# Designing an antibody Fv against a DUF2203 family protein

The target is a bacterial DUF2203 family protein, whose residues carry no prefix: MYPYRIFTLAQANRAVLKVATLTSRAQGRIEEVQLAYNSKDPESTVRLQDEMQSILIGWQEAILKLGGEPKGVFTVDFRSPDPNVLWCWTVDESEICHRHFTWETFKDRCSLAKSERTWPASN

The starting Fv, numbered sequentially along its heavy (H:) and light (L:) chains: VH: QVQLVQSGAEVKKPGASVKVSCKASGYFFILHVIHWVRQAPGQGLEWMGRINGANGETKYAPRLQDRVTMTRDTSTSTVYMELSSLRSEDTAVYYCARLTRILPAYWGQGTTVTVSS VL: DVVMTQSPLSLPVTLGQPASISCKSSQSVERGDEHKFLNWFQQRPGQSPRRLIYEGSNRESGVPDRFSGSGSGTDFTLKISRVEAEDVGVYYCMQSITDPRTFGQGTRLEIK

Co-folded model of the target and the binder:
């Protein structure tokens, strides 16, 4: 069990900047491992898969330490002050633009209204 | 080596649809987002949308969202862009691209779509 | 939508001389102090675009060091310290801070 953290939208958006960096780092490490892949060596395929899995597990653990909830490949939810609502981020998004209910999945996420969208204030 | 290889040129009549493919190789396509960008003759670049390789989620430019559909096939590492209700103004070169924040960017070779009566 | 405005739109340059291209956005393309969602692309005649600069100032792998990017907030600049014949083409800035992603109009660089 990891500690639960509640995020305002502003707090989640600050966390997203760190999440995006961790995601880019994971993508880059996987790309480096793939460059070392030797298609003529059958054990190289197994090492590639094992190294990729290790990198993704490390990414998930880093997200958990931030208080985020990893949901599939490079998607992260954050608990909002409403216990039924999650802020939702996925790769290539620069800020939280979506939310969904805790009983829903990524595919059910709804766009935030413009009045809800704020860039994190300096606090 | 990373490559994005697109399907060949197309000639269409107004009102038809076109579906352009983009095959990714040399990287794990499911870890990245693919963007589509078009360029009318003598004009600048126009962003059309993006598709997430892992989950298939799409985001479209508002000007095109009623006519564009992007899909992917993970088994072939291929993304598709379909544009319906074609007009002469849709005549352009269509590009797929991997546009990341800090990793190297890659563009397909482009697909010329010509819409003429 | 974030509007990206480039100037000049046409840039004739003598070989070996510097060139400078401005890109202004209708709103900030930064988040925090260090994340700049601004890219520069080069499109040579008859070719696909290629990225020169990411995050406002970082050169993409394989891009010559005569290219440099600078700026912050809403104002960004691409500089070429010494223009070569192979630099002929159209240069675009692009913001990636929000959807829809948007490009500047392009700057056509020509050798005079």
């Amino acid at each position: 069990m990891y500690p639960y953290r509640i995020f305002t939208l502003a707090q989640a958006n600050r966390a997203v900047l760190k999440v995006a960096t961790l995601t880019s780092r994971a993508q880059g490490r996987i790309e480096e491992v793939q460059l070392a892949y030797n298609s003529k060596d059958p054990e190289s395929t197994v090492r590639l898969q094992d190294e990729m899995q290790s990198i993704l597990i490390g990414w998930q653990e880093a997200i958990l330490k931030l208080g985020g909830e990893p949901k599939g490949v490079f998607t992260v939810d954050f608990r909002s002050p409403d216990p039924n609502v999650l802020w939702c981020w996925t790769v290539d998004e620069s800020e939280i633009c979506h939310r969904h209910f805790t009983w829903e999945t990524f595919k059910d996420r709804c766009s935030l209204a413009k009045s809800e969208r704020t860039w994190p204030a300096s606090n | 080596q990373v490559q994005l290889v697109q399907s060949g040129a197309e000639v269409k009549k107004p009102g038809a649809s076109v579906k352009v493919s983009c095959k990714a190789s040399g990287y794990f396509f499911i870890l990245h987002v693919i963007h589509w960008v078009r360029q009318a003759p003598g004009q600048g670049l126009e962003w059309m949308g993006r598709i997430n390789g892992a989950n298939g989620e799409t985001k479209y430019a508002p000007r095109l969202q009623d006519r564009v559909t992007m899909t992917r096939d993970t088994s072939t590492s291929t993304v598709y862009m379909e544009l319906s209700s074609l007009r002469s103004e849709d005549t352009a070169v269509y590009y797929c691209a991997r546009l990341t924040r800090i990793l190297p960017a890659y563009w397909g070779q482009g697909t010329t779509v010509t819409v003429s009566s | 939508d974030v509007v990206m405005t480039q100037s000049p739109l046409s840039l004739p340059v003598t070989l070996g001389q510097p060139a400078s291209i401005s890109c202004k956005s209708s709103q900030s393309v930064e988040r925090g102090d260090e994340h700049k969602f601004l890219n520069w692309f080069q499109q040579r005649p008859g070719q696909s675009p290629r990225r020169l600069i990411y995050e406002g100032s970082n050169r993409e792998s394989g891009v010559p060091d005569r290219f440099s990017g600078s700026g912050s907030g809403t104002d960004f600049t691409l500089k070429i310290s010494r223009v070569e014949a192979e630099d002929v083409g159209v240069y675009y800035c692009m913001q990636s801070i929000t959807d829809p992603r948007t490009f500047g109009q392009g700057t056509r660089l020509e050798i005079k």

Every structure and outcome described here is computed, not measured.

## 1. What does H:Y27->P/L:R31->E do to the starting design?

The mutant ranks far lower and is dropped. L:R31 originally hydrogen-bonds to S94 and forms a salt bridge with E95, which glutamate would probably repel. H:Y27 only grazes the target, but proline could distort its loop, CDR-H1. The mutant cannot be placed reliably on the target, so both explanations are tentative.

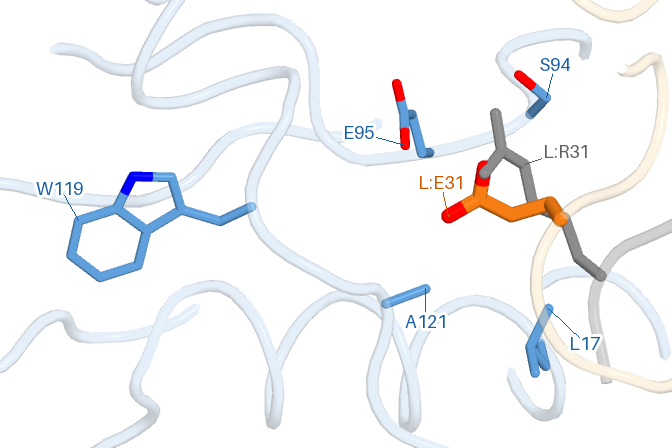
L:R31->E is shown with the old side chain gray, the new one orange, and target residues including S94 and E95 blue. Throughout, dashed lines are the polar contacts of just the one model drawn; the text counts only contacts that most of the models share.

## 2. How does H:N55->Y/H:R101->G fare?

It is predicted to be advantageous and becomes the working design. In CDR-H2, H:Y55 keeps the asparagine's contact with F106, packs against V73, and hydrogen-bonds to T75 and the V73 backbone. The longer reach of tyrosine plausibly outweighs the hydrogen bonds lost from H:R101 to T21 and from H:N52 to T90.

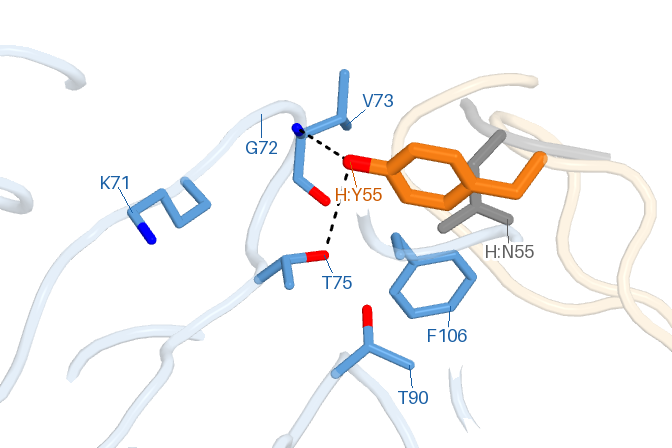
H:N55->Y is shown with target V73, T75 and F106.

## 3. What follows from H:L31->G/H:G101->R/H:I102->L?

This mutant ranks higher, and all three substitutions are carried forward. H:G31 gives up packing against I30 and F74 but keeps its backbone hydrogen bond to Q27. Nearby H:F28 gains V73 and F74, perhaps using the vacated room. In CDR-H3, the restored H:R101 only brushes A20 and T21, while H:L102 still rests on S24. No single substitution can be credited.

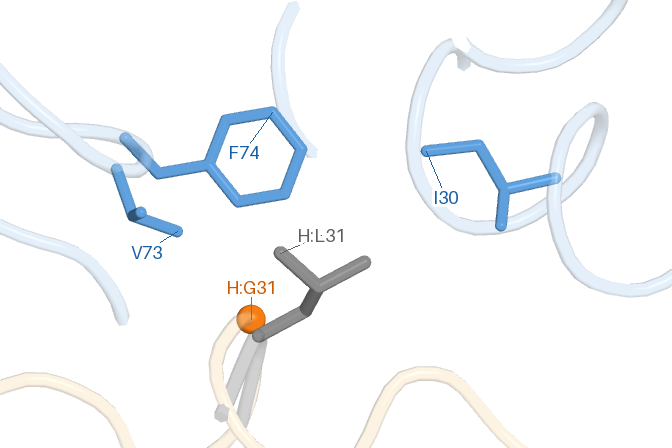
H:L31->G appears beside target I30, V73 and F74.

## 4. Where does L:R31->Y/L:R101->G rank?

It ranks far lower than the working design. L:Y31 preserves packing against L17 and W119 but loses the bonds to S94 and E95. Glycine in CDR-L3 removes both a salt bridge and a hydrogen bond to D92. This acidic target loop seems to favor positively charged partners.

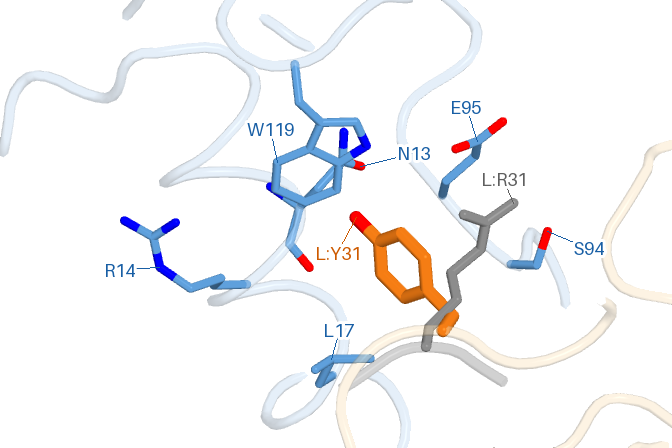
L:R31->Y is drawn with target L17, S94, E95 and W119.

## 5. What is the effect of L:E30->S/L:G32->Y?

The pair is predicted to be tolerated, ranking about the same, and is not kept. L:S30 loses a faint contact with W119, and L:Y32 lies against R14 and L17. The added packing from CDR-L1 brings no evident net benefit.

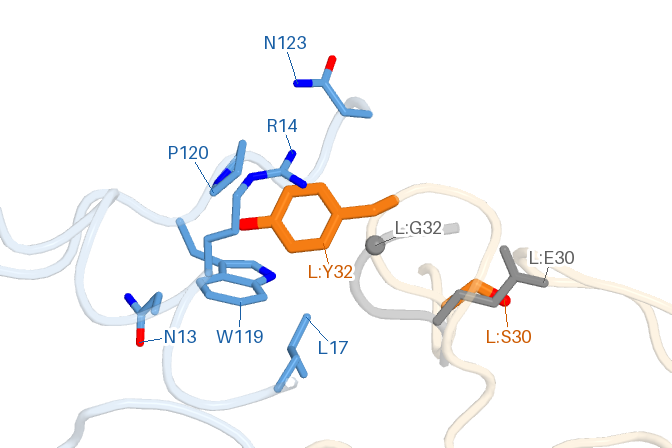
L:E30->S/L:G32->Y is shown near target R14, L17 and W119.

## 6. How does H:R101->K/H:L103->D compare?

These substitutions are predicted to be severely damaging and are discarded. H:K101 keeps its charge and remains at the fringe of the interface. H:D103 still meets Q27 but loses G28. The likelier cost is putting a carboxylate, which prefers water, where leucine packs against a target helix.

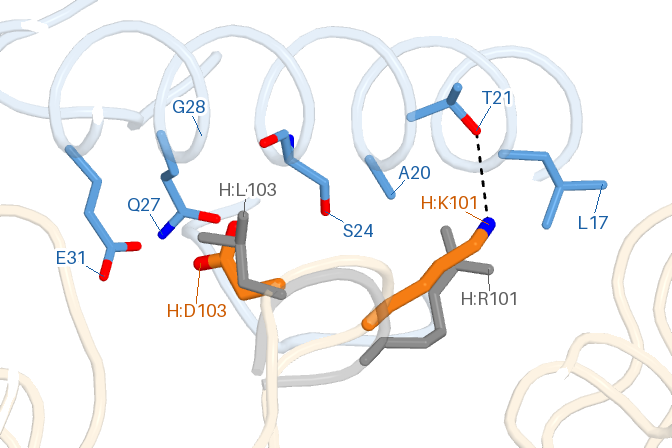
H:R101->K/H:L103->D appears with target T21, S24, Q27 and G28.

## 7. What happens with H:H32->Y/L:S96->L?

The mutant ranks higher and takes over as the working design. H:Y32 packs against Q27 as histidine does and adds a hydrogen bond to E31. Elsewhere, L:H35 gains a hydrogen bond to T21, while hydrogen bonds to D92 are lost. Tyrosine's hydroxyl offers a plausible explanation, although L:L96, with no consistent target contact, could act indirectly.

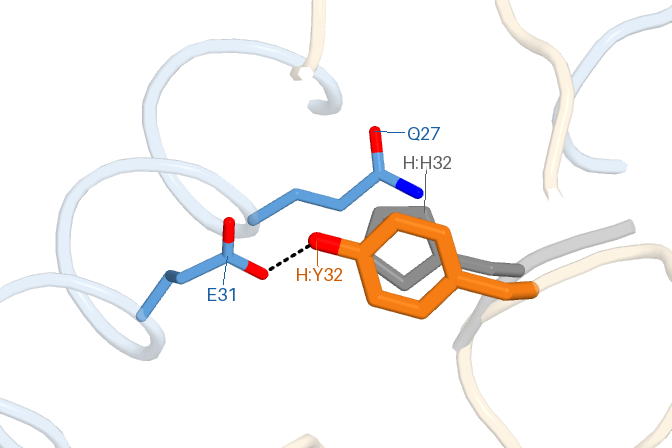
H:H32->Y is drawn beside target Q27 and E31.

## 8. What does H:Y55->H/H:L103->Y bring?

It ranks lower, so the working design stands. H:H55 retains the T75 hydrogen bond and F106 packing but seems too short to bond with the backbone of K71 and V73. The bulkier H:Y103 keeps Q27 and loses S24. Either change could account for the decline.

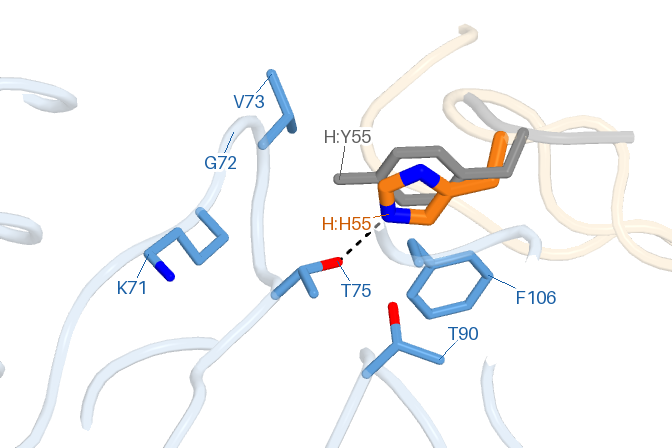
H:Y55->H is shown with target K71, V73, T75 and F106.

## 9. How does the design respond to H:T100->P/L:E60->D?

Its rank is essentially unchanged, and neither substitution is adopted. H:P100 skims D92 just as threonine does, and neither acidic residue at L:60 engages the target. Mild or peripheral changes in contact fit the level result.

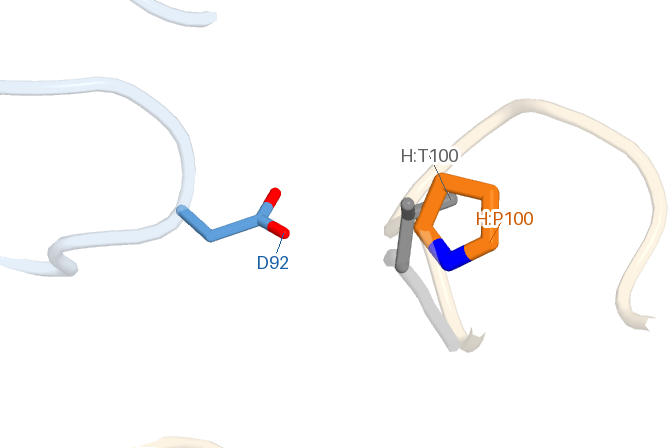
H:T100->P appears next to target D92.

## 10. What comes of H:Y27->K/H:R98->S/L:H35->W?

The combination is predicted to be strongly damaging and is set aside. H:S98 loses the salt bridge to E31. L:W35 still packs against L17 but lacks histidine's hydrogen bonds to T21 and the L17 backbone. Since H:27 is marginal before and after, these polar losses are the likelier causes.

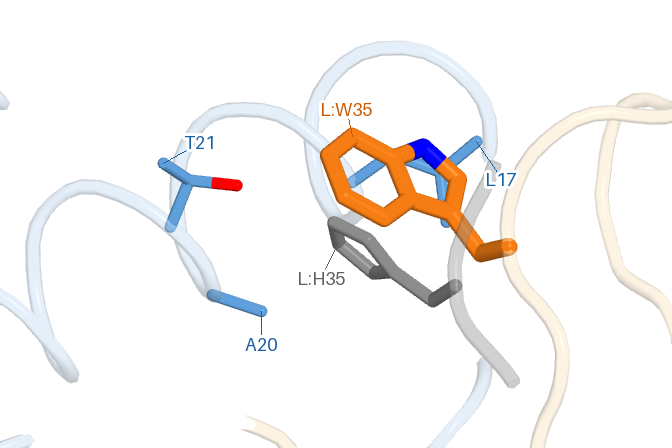
L:H35->W is drawn with target L17, A20 and T21.

## 11. Where does H:T100->K/L:I97->N land?

It ranks far lower and is not retained. H:K100 gains a salt bridge to D92 and a hydrogen bond to Q27, and L:N97 preserves the backbone hydrogen bond to S94. H:F28 and H:Y55 lose some interactions, but the contacts do not readily explain so large a fall. A new salt bridge is no guarantee of a better design.

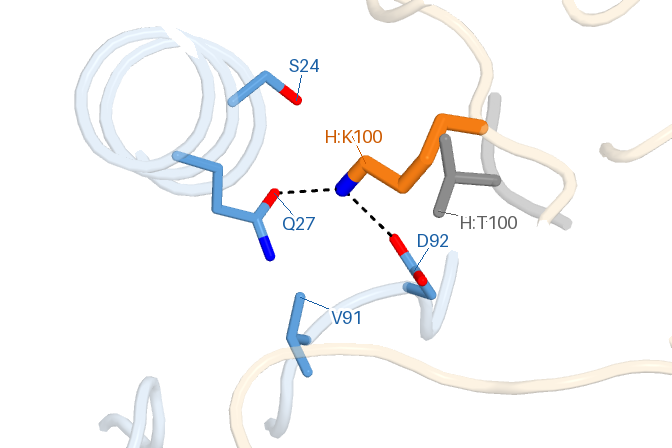
H:T100->K is shown among target S24, Q27, V91 and D92.

## 12. What does H:G31->L/H:L102->I/L:F37->Y change?

The set is predicted to be tolerated, with no clear gain, and the working design stays. H:L31 regains I30 and F74 while H:F28 leaves L56 and V73, suggesting that they share one hydrophobic patch. H:I102 and L:Y37 keep their predecessors' contacts. Reversing two substitutions from mutant 3 thus shows no net cost in this setting.

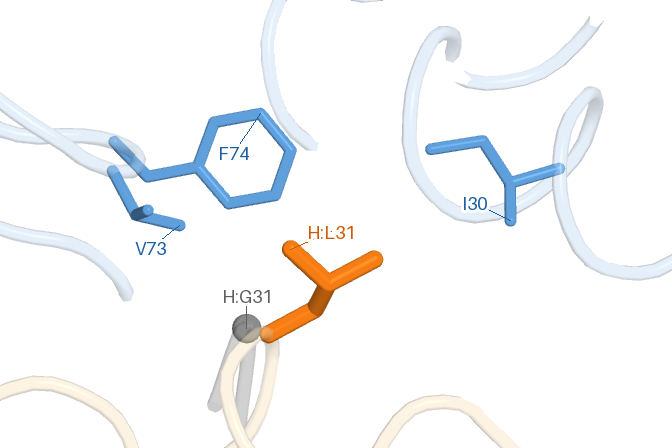
H:G31->L appears with target I30, V73 and F74.

## 13. How does H:F28->R/L:G32->P perform?

The mutant ranks far lower and is rejected. H:R28 keeps the backbone hydrogen bond to Q34 but loses phenylalanine's packing against I30, M52, L56, V73 and F74. A charged side chain probably suits this greasy surface poorly. L:P32, now against W119, may also contribute by stiffening CDR-L1.

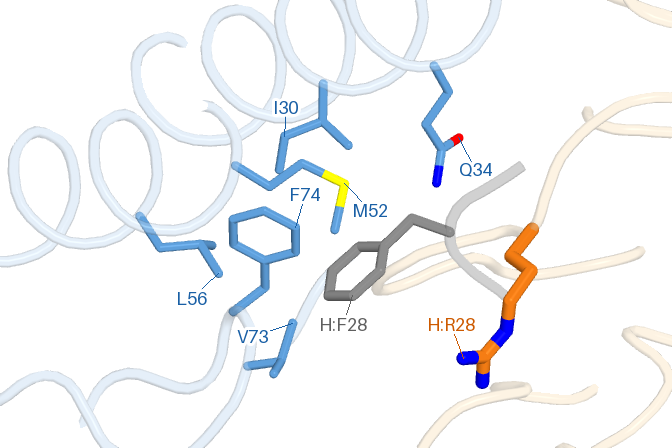
H:F28->R is drawn with target I30, M52, L56, V73 and F74.

## 14. What results from H:I30->V/L:R31->S?

The pair is predicted to be damaging and is left behind. H:V30 preserves packing against V73. L:S31 hydrogen-bonds to the S94 backbone but cannot replace the salt bridge to E95, which is the more probable reason for the drop.

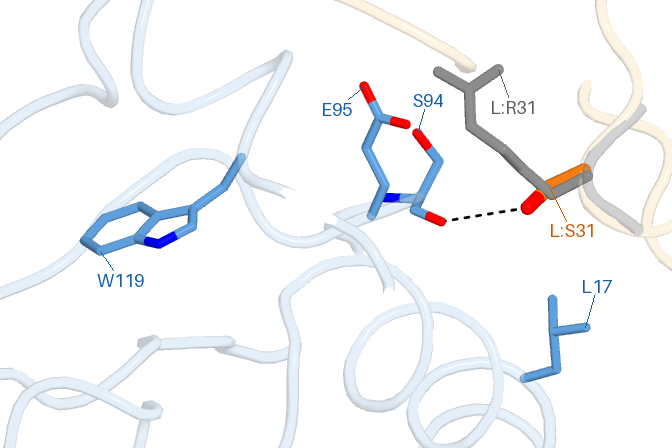
L:R31->S is shown near target L17, S94 and E95.

## The final design and what the target favors

Mutant 7 is the best overall and ranks far higher than the start. It carries H:L31->G/H:H32->Y/H:N55->Y/H:I102->L/L:S96->L, and its interface is predicted with confidence.

Final sequence: VH: QVQLVQSGAEVKKPGASVKVSCKASGYFFIGYVIHWVRQAPGQGLEWMGRINGAYGETKYAPRLQDRVTMTRDTSTSTVYMELSSLRSEDTAVYYCARLTRLLPAYWGQGTTVTVSS VL: DVVMTQSPLSLPVTLGQPASISCKSSQSVERGDEHKFLNWFQQRPGQSPRRLIYEGSNRESGVPDRFSGSGSGTDFTLKISRVEAEDVGVYYCMQLITDPRTFGQGTRLEIK

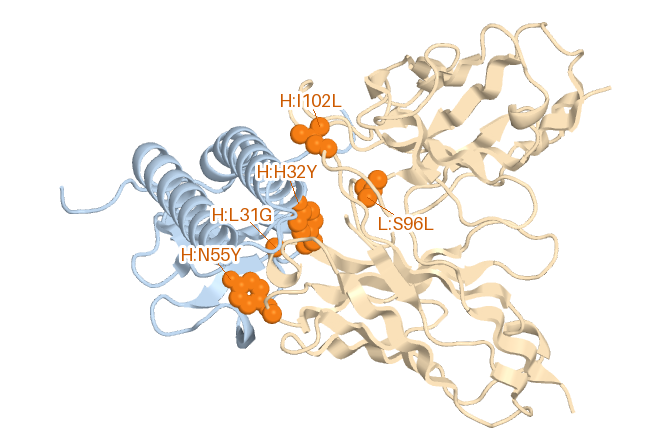
The final complex shows the target in pale blue, the binder in pale orange, and side chains that differ from the start as orange spheres.

Because every mutant combines substitutions, the preferences of single positions are inferred. On the heavy chain, the predictions favor a hydrophobic aromatic at H:28 for the patch formed by I30, M52, L56, V73 and F74. They favor tyrosine where packing and hydrogen bonding go together: at H:55, against F106, T75 and the backbone of K71 and V73, and at H:32, against Q27 and E31. Leucine suits H:103, beside S24 and Q27.

For polar contacts, the predictions favor arginine at L:31 facing E95, arginine at H:98 facing E31, and histidine at L:35 bonding to L17 and T21. L:R101 is also worth keeping, although its contact with D92 is not a steady feature of the final model.

The predictions disfavor removing those arginines, putting charge at H:28 or H:103, and trading hydrogen bonds for bulk. Added contacts, such as those from L:Y32 or H:K100, do not by themselves ensure stronger predicted binding.